Cro is a small bacteriophage DNA-binding protein. The site approached here by a nanobody was a largely helical surface near its N-terminus, mixing nonpolar side chains with lysines.

Target sequence: MNPVIKTAIAIVGTQKELAKACGVSQAAVQKWLHGKAKVAPQNVASLVNATGGKVKAHQVRPDLPSLFPPPTKAA

Starting nanobody: QVQLVESGGGSVQAGGSLRLSCAASGSISDDTVIGWYRQAPGKQRELVAAISSDGFIVYADFVKGRFTISRDNAKNTVYLQMNSLKPEDTAVYYCKAVEIGSEPSDGAADYWGQGTQVTVSS

Computed backbone of the complex, before any changes:
Amino acid sequence: MNPVIKTAIAIVGTQKELAKACGVSQAAVQKWLHGKAKVAPQNVASLVNATGGKVKAHQVRPDLPSLFPPPTKAA
Amino acid sequence: QVQLVESGGGSVQAGGSLRLSCAASGSISDDTVIGWYRQAPGKQRELVAAISSDGFIVYADFVKGRFTISRDNAKNTVYLQMNSLKPEDTAVYYCKAVEIGSEPSDGAADYWGQGTQVTVSS
Repeated sequence: MNPVIKTAIAIVGTQKELAKACGVSQAAVQKWLHGKAKVAPQNVASLVNATGGKVKAHQVRPDLPSLFPPPTKAA
Repeated sequence: QVQLVESGGGSVQAGGSLRLSCAASGSISDDTVIGWYRQAPGKQRELVAAISSDGFIVYADFVKGRFTISRDNAKNTVYLQMNSLKPEDTAVYYCKAVEIGSEPSDGAADYWGQGTQVTVSS
């Protein structure tokens, strides 16, 4: 299972609740969870917001650092 | 079934440190996320930190690098190292385990510990 999606579901409660918060189907969340699809860029913000910002955008799509840059300073 | 036992709470002065432990008993799947929550009197329970079985970690914004969550898979134990404690960190700290099912059902199974008191005096 995708550890970022697993953690998002744990914060929100269920796959169904995460899907509702993101405006996607439960099947889409299951595909994210099992690594069958990546979270589309337009859905990253709603996923982050559903977790109350605990999950960060750059963690959801680390392959897209230009769209979702990691923090600029470690300190 | 999962049973959670917290330990390590207590009283410290501001600037001090505490290490909380959450020992999980029973069968823990590779799909379990374990987190620390806290509840101050008159406030709602809030997430402090969570760690997946794969080692993915999240923190609440108020942590600001002061706390570190870690996991010892051999002992089925999750730790919260709390440094630079402030009086506003005073709360009951709860461990929560969430088993993530592979099916798209409503049922994530939630397990809560009994809580451990942390008191930070100025």

All structures and binding effects were computed, and none was measured. Numbering runs sequentially along each chain, not by an antibody scheme. Target residues are introduced by "Cro"; the rest are the nanobody's. The baseline, the best design so far, was initially the starting nanobody.

## Mutant 1

F56H/E103R/D106Q/A108H replaced CDR2's Phe56, which lay against Cro Pro3, Val4, Thr7 and Gln59. In CDR3, Glu103's backbone hydrogen-bonded to Cro Gln15, while Asp106 and Ala108 touched little. The swaps appeared to impair predicted binding greatly. His108 bonded to the Cro Gly13 backbone, but the Cro Gln15 bond vanished and His56 missed Cro Gln59. A smaller, polar ring may have suited this patch less.

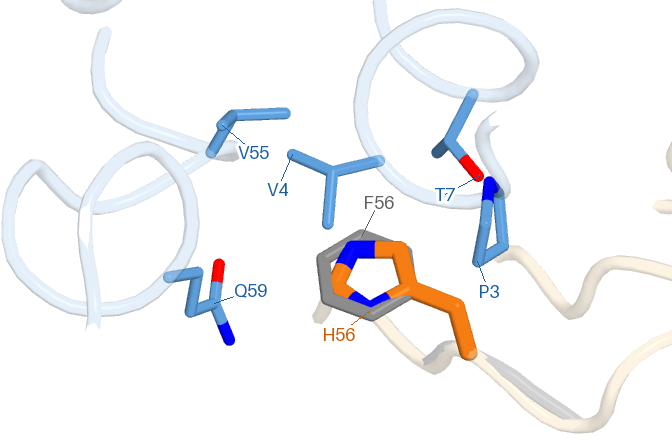
F56H beside Cro Pro3, Val4, Thr7 and Gln59, with the old side chain gray, the new orange and the target blue. The close-ups each come from a single predicted structure, whose polar contacts are dashed; a bond that most other predictions lack is treated as absent in the text.

## Mutant 2

D31N/D54N/D106E changed three aspartates: Asp31 in CDR1 touched Cro Met1, Asp54 in CDR2 salt-bridged Cro Lys6, and Asp106 had no steady partner. Relative to the baseline, the swaps seemed to strongly disfavor the modelled complex. Asn54 offered Cro Lys6 only a hydrogen bond, and Ile100 lost Cro Met1 and Leu33. Removing negative charge beside the lysine probably contributed.

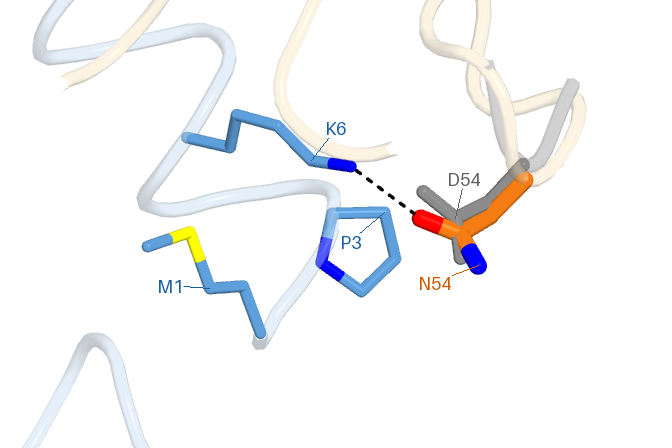
D54N near Cro Met1, Pro3 and Lys6.

## Mutant 3

F56L/Y59W/S102F/D106Y altered Phe56, the peripheral Tyr59 and Asp106, and Ser102, whose backbone bonded to Cro Gln30 and His34. The mutant was predicted to be sharply affinity-lowering. Leu56 lost Cro Thr7 and Gln59, and Phe102 lost Cro His34. Leucine, though hydrophobic, apparently lacked the ring's reach.

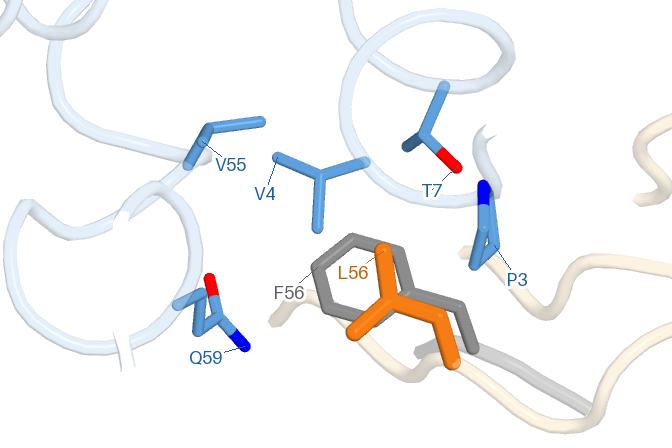
F56L beside Cro Pro3, Val4, Thr7 and Gln59.

## Mutant 4

V33I/S53V/F56S/D106R changed Phe56, Asp106 and two neighbors of Cro Lys6: Ser53 hydrogen-bonded to it, and Val33 packed against it and Cro Ala10. Predicted binding suffered greatly. No reliable pose emerged, perhaps because both a hydroxyl and an aromatic ring were lost.

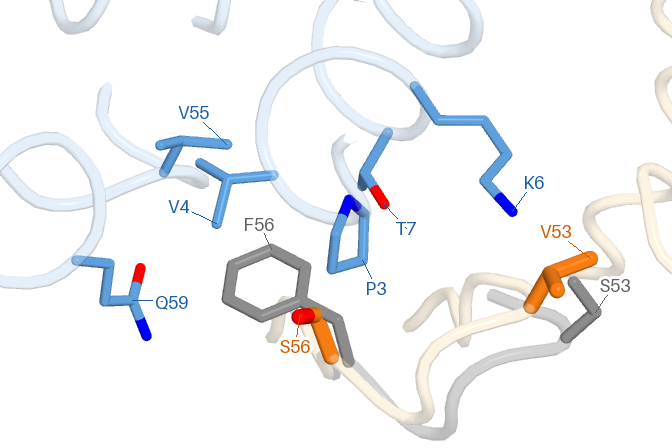
F56S/S53V near Cro Pro3, Lys6 and Thr7, overlaid on the baseline pose.

## Mutant 5

D31Y/D54F/G101M/S102Q replaced the aspartates beside Cro Met1 and Lys6, plus Gly101 and Ser102, whose backbones bonded to Cro Gln15, Gln30 and His34. Complex formation seemed heavily disfavored in the model. The placement was uncertain, but aromatic rings could not have replaced the salt bridge.

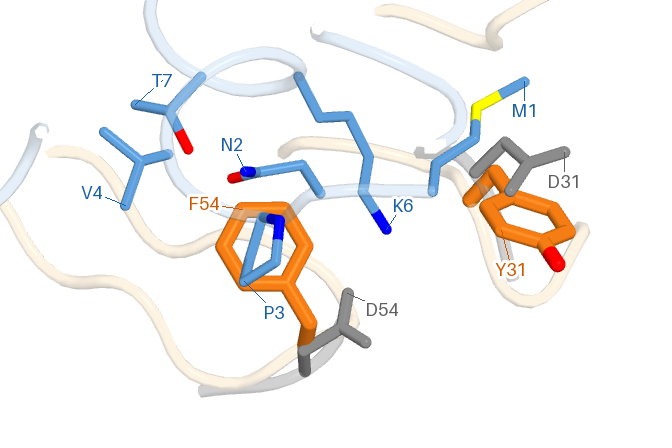
D54F/D31Y near Cro Met1, Pro3 and Lys6, overlaid on the baseline pose.

## Mutant 6

V33N/E103N/S105L changed Val33, against Cro Lys6 and Ala10; Glu103, bonded to Cro Gln15; and Ser105, grazing Cro Gln26. Predicted affinity fell steeply. No dependable pose was found; asparagine plausibly fitted poorly against an alanine methyl and a lysine's hydrocarbon stem.

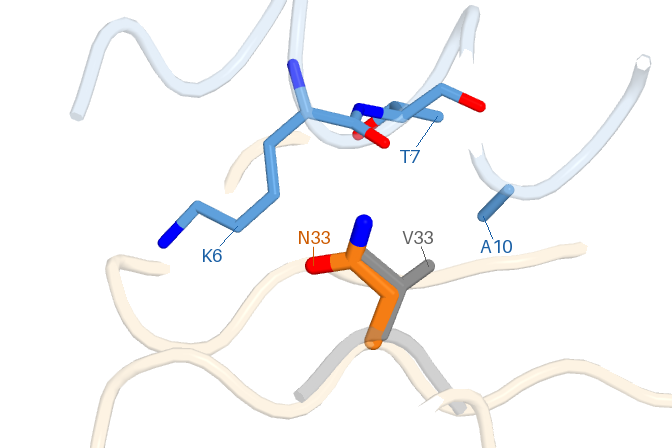
V33N near Cro Lys6 and Ala10, overlaid on the baseline pose.

## Mutant 7

V33W/V58N/K96V/P104D altered Val33 and Val58, the latter resting on Cro Thr7, Lys54 and Val55. Lys96 brushed Cro Ala10, while Pro104 lay against Cro Gln26 and Gln30. The swaps appeared to impair modelled binding severely. The pose was unresolved; tryptophan may have crowded the helix while asparagine weakened nonpolar packing.

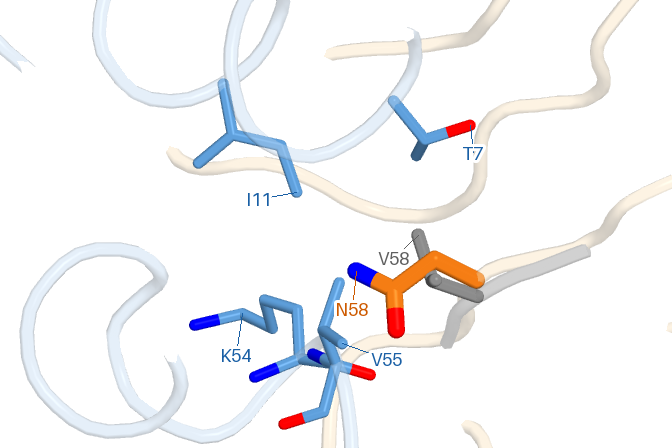
V58N near Cro Thr7, Lys54 and Val55, overlaid on the baseline pose.

## Mutant 8

D30G/S53V/F56E/I100A replaced Asp30 and Ser53, both bonded to Cro Lys6, along with Phe56 and Ile100. The isoleucine nestled among Cro Met1, Lys6, Ile9, Ala10 and Leu33. The predicted complex was strongly disfavored. No convincing pose remained, probably because two broad hydrophobic contacts were stripped together.

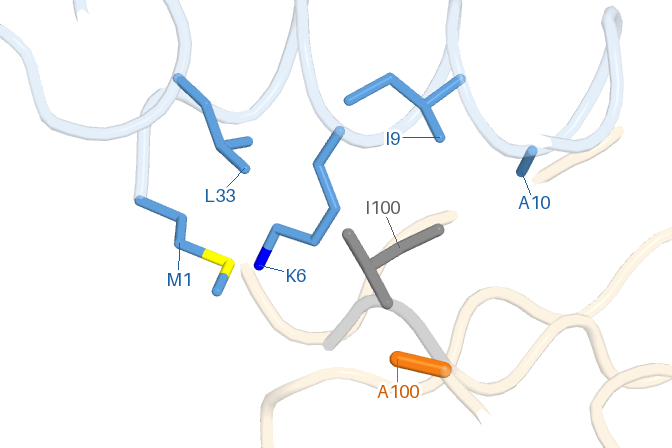
I100A near Cro Ile9, Ala10 and Leu33, overlaid on the baseline pose.

## Mutant 9

F56V/I100F/S105P changed those same two hydrophobic residues and Ser105, at the edge of Cro Gln26. The mutant was predicted to be affinity-lowering. Val56 held only Cro Pro3 and Val4, Phe100 missed Cro Ala10, and CDR3 lost backbone bonds to Cro Gln15, Gln30 and His34. Hydrophobicity without matching shape was apparently insufficient.

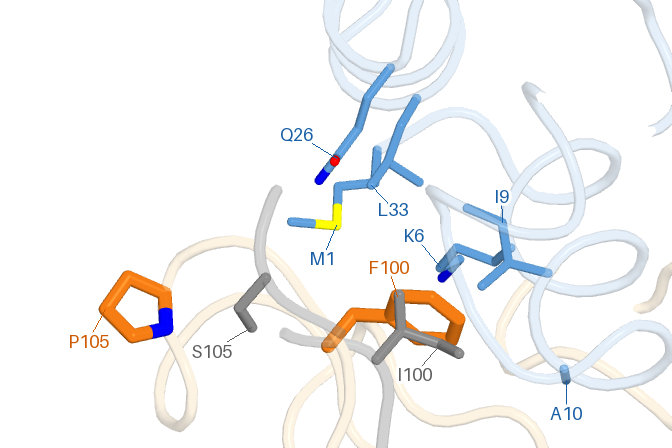
I100F/S105P with Cro Ile9, Ala10, Gln26 and Leu33.

## Mutant 10

V33N/I100E/S105H altered Val33 and Ile100, which shared Cro Lys6 and Ala10, plus the marginal Ser105. Computed binding appeared badly impaired. The pose was indeterminate; burying a carboxylate beside Cro Ile9 and Leu33 would likely be costly.

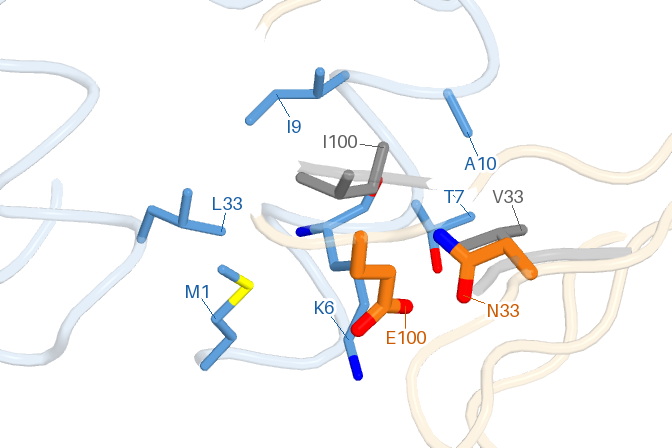
I100E/V33N near Cro Lys6, Ala10 and Leu33, overlaid on the baseline pose.

## Mutant 11

F56I/I100L/S102T changed both large packing residues and Ser102, bonded to Cro Gln30 and His34. Relative to the baseline, predicted complex formation was greatly disfavored. No trustworthy pose explained this, although the loss of the ring or leucine's different branching may have mattered.

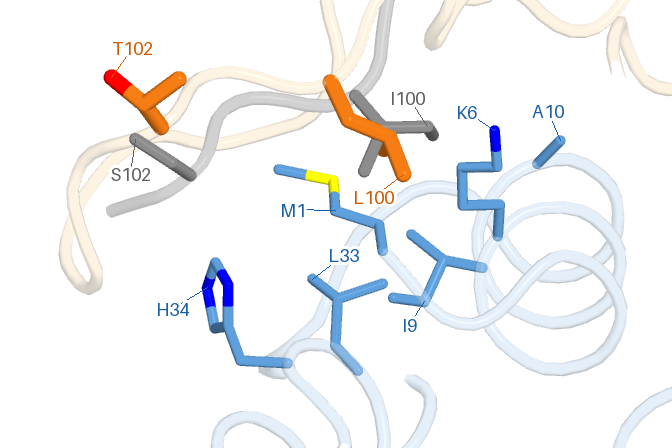
I100L/S102T near Cro Ile9, Leu33 and His34.

## Mutant 12

S52R/G101Y/S102N/D106Y replaced Ser52, which skimmed Cro Pro3 and Thr7, the backbone-bonding Gly101 and Ser102, and the unpartnered Asp106. Computed affinity dropped sharply. Contacts could not be assigned confidently; arginine may have crowded the interface, or the loop may have needed glycine's flexibility.

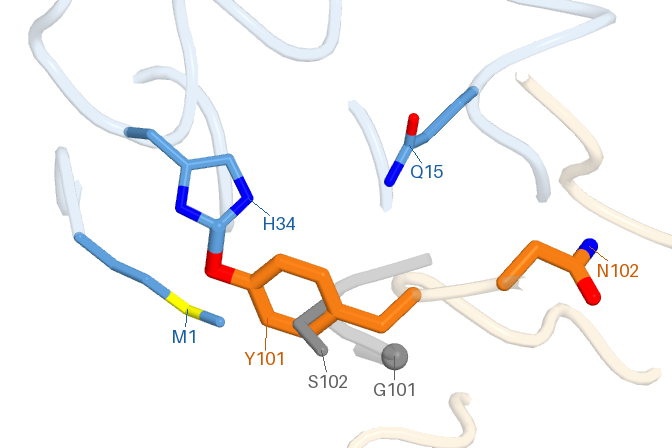
G101Y/S102N near Cro Met1, Gln15 and His34.

## Mutant 13

S52T/S105P/A108N changed three fringe residues: Ser52 near Cro Pro3, Ser105 near Cro Gln26, and Ala108 near Cro Gly13 and Thr14. The swaps appeared to improve predicted binding, and this became the baseline.

Thr52 packed on Cro Pro3, Asn108 bonded to the Cro Gly13 backbone, and Pro105 had no steady partner. The salt bridge to Cro Lys6 passed from Asp54 to Asp31, while several hydrogen bonds lapsed, including those of Ser53 and Pro104. Modest additions around an intact hydrophobic core probably helped, though no swap was isolated.

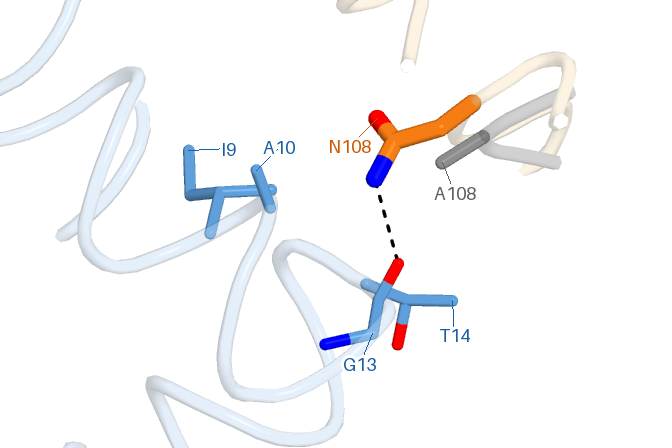
A108N beside Cro Gly13 and Thr14.

## Mutant 14

V33I/D54S/K96S/G101L altered Val33 and Lys96 near Cro Ala10, Asp54 on Cro Pro3, and Gly101, bonded to Cro Gln15. Against the new baseline, the modelled complex seemed strongly disfavored. No firm pose emerged, perhaps because positions 33 and 101 tolerated little change.

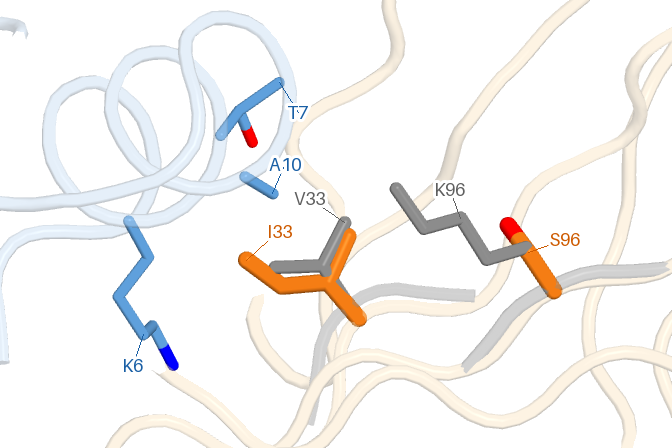
V33I/K96S near Cro Lys6 and Ala10, overlaid on the baseline pose.

## Mutant 15

D31N/D54E/S102V/E103D changed Asp31, now salt-bridged to Cro Lys6; Asp54, on Cro Pro3; Ser102, bonded to Cro Gln30; and Glu103, grazing that glutamine. The mutant was predicted to be affinity-enhancing and became the baseline.

Glu54 took over the salt bridge, and Asn31 kept Cro Met1. Val102 and Asp103 made no steady contact, and Gly101 released Cro Gln15. The longer acid may have reached the lysine more comfortably. Mutant 2 had also carried D31N, but with no acid left at position 54.

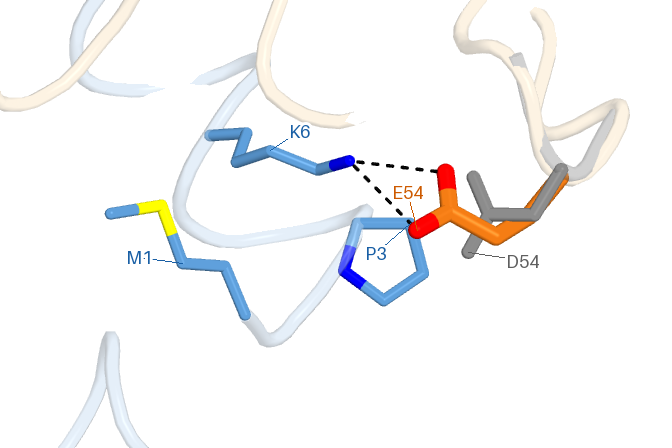
D54E beside Cro Met1, Pro3 and Lys6.

## Mutant 16

D30E/F56L/V58T/V98T replaced Asp30, backbone-bonded to Cro Lys6; Phe56 and Val58, which shared Cro Thr7; and Val98, on Cro Ala10. The swaps appeared to impair predicted binding greatly. Glu30 and Thr98 kept their contacts, but Leu56 lost Cro Thr7 and Gln59, and Thr58 lost Cro Thr7 and Val55. New hydrogen bonds from Lys96 and Asp106 apparently could not offset the thinner packing.

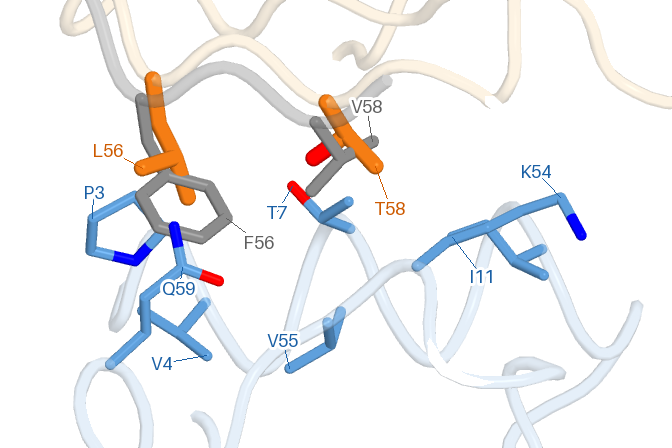
F56L/V58T near Cro Pro3, Thr7, Val55 and Gln59.

## Mutant 17

V33Y/T52L/F56T/G101I changed Val33, on Cro Lys6 and Ala10; Thr52 and Phe56, both on Cro Pro3; and Gly101, now only brushing Cro Met1. Predicted complex formation was heavily disfavored. The pose was uncertain, but added bulk at positions 33 and 52 seemed unlikely to replace the lost ring.

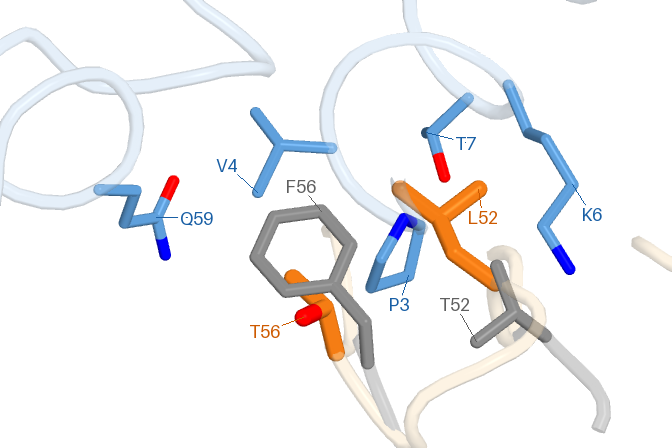
F56T/T52L near Cro Pro3, Val4 and Thr7, overlaid on the baseline pose.

## What the target wants

The best design was mutant 15, carrying D31N/S52T/D54E/S102V/E103D/S105P/A108N. It had a confidently modelled interface and far better predicted binding than the start.

Final nanobody: QVQLVESGGGSVQAGGSLRLSCAASGSISDNTVIGWYRQAPGKQRELVAAITSEGFIVYADFVKGRFTISRDNAKNTVYLQMNSLKPEDTAVYYCKAVEIGVDPPDGNADYWGQGTQVTVSS

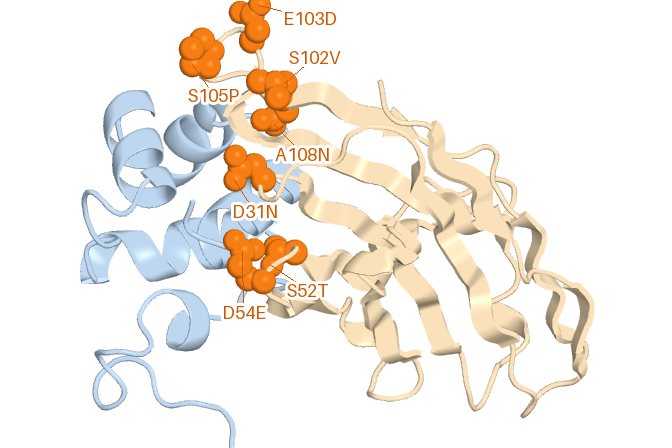
The final complex, with Cro pale blue, the nanobody pale orange and side chains differing from the start as orange spheres.

The predictions favored a closely fitted hydrophobic core: a phenyl ring at position 56 across Cro Pro3, Val4, Thr7 and Gln59, isoleucine at 100 against Cro Ile9 and Leu33, and compact valines at 33, 58 and 98. Framework Leu47 extended this packing to Cro Ile11 and Lys54.

Around the core, they favored acids facing lysines, with Glu54 paired to Cro Lys6 and Asp61 to Cro Lys56. Threonine at 52 added packing, and asparagine at 108 supplied a donor to the target backbone. The hydrogen bonds from positions 101 to 104 appeared dispensable.

The predictions argued against shrinking the ring at 56, reshaping the core or making it polar, replacing Gly101 with a bulky residue, and leaving Cro Lys6 without an acid. Because swaps always came in groups, these preferences remained inferences.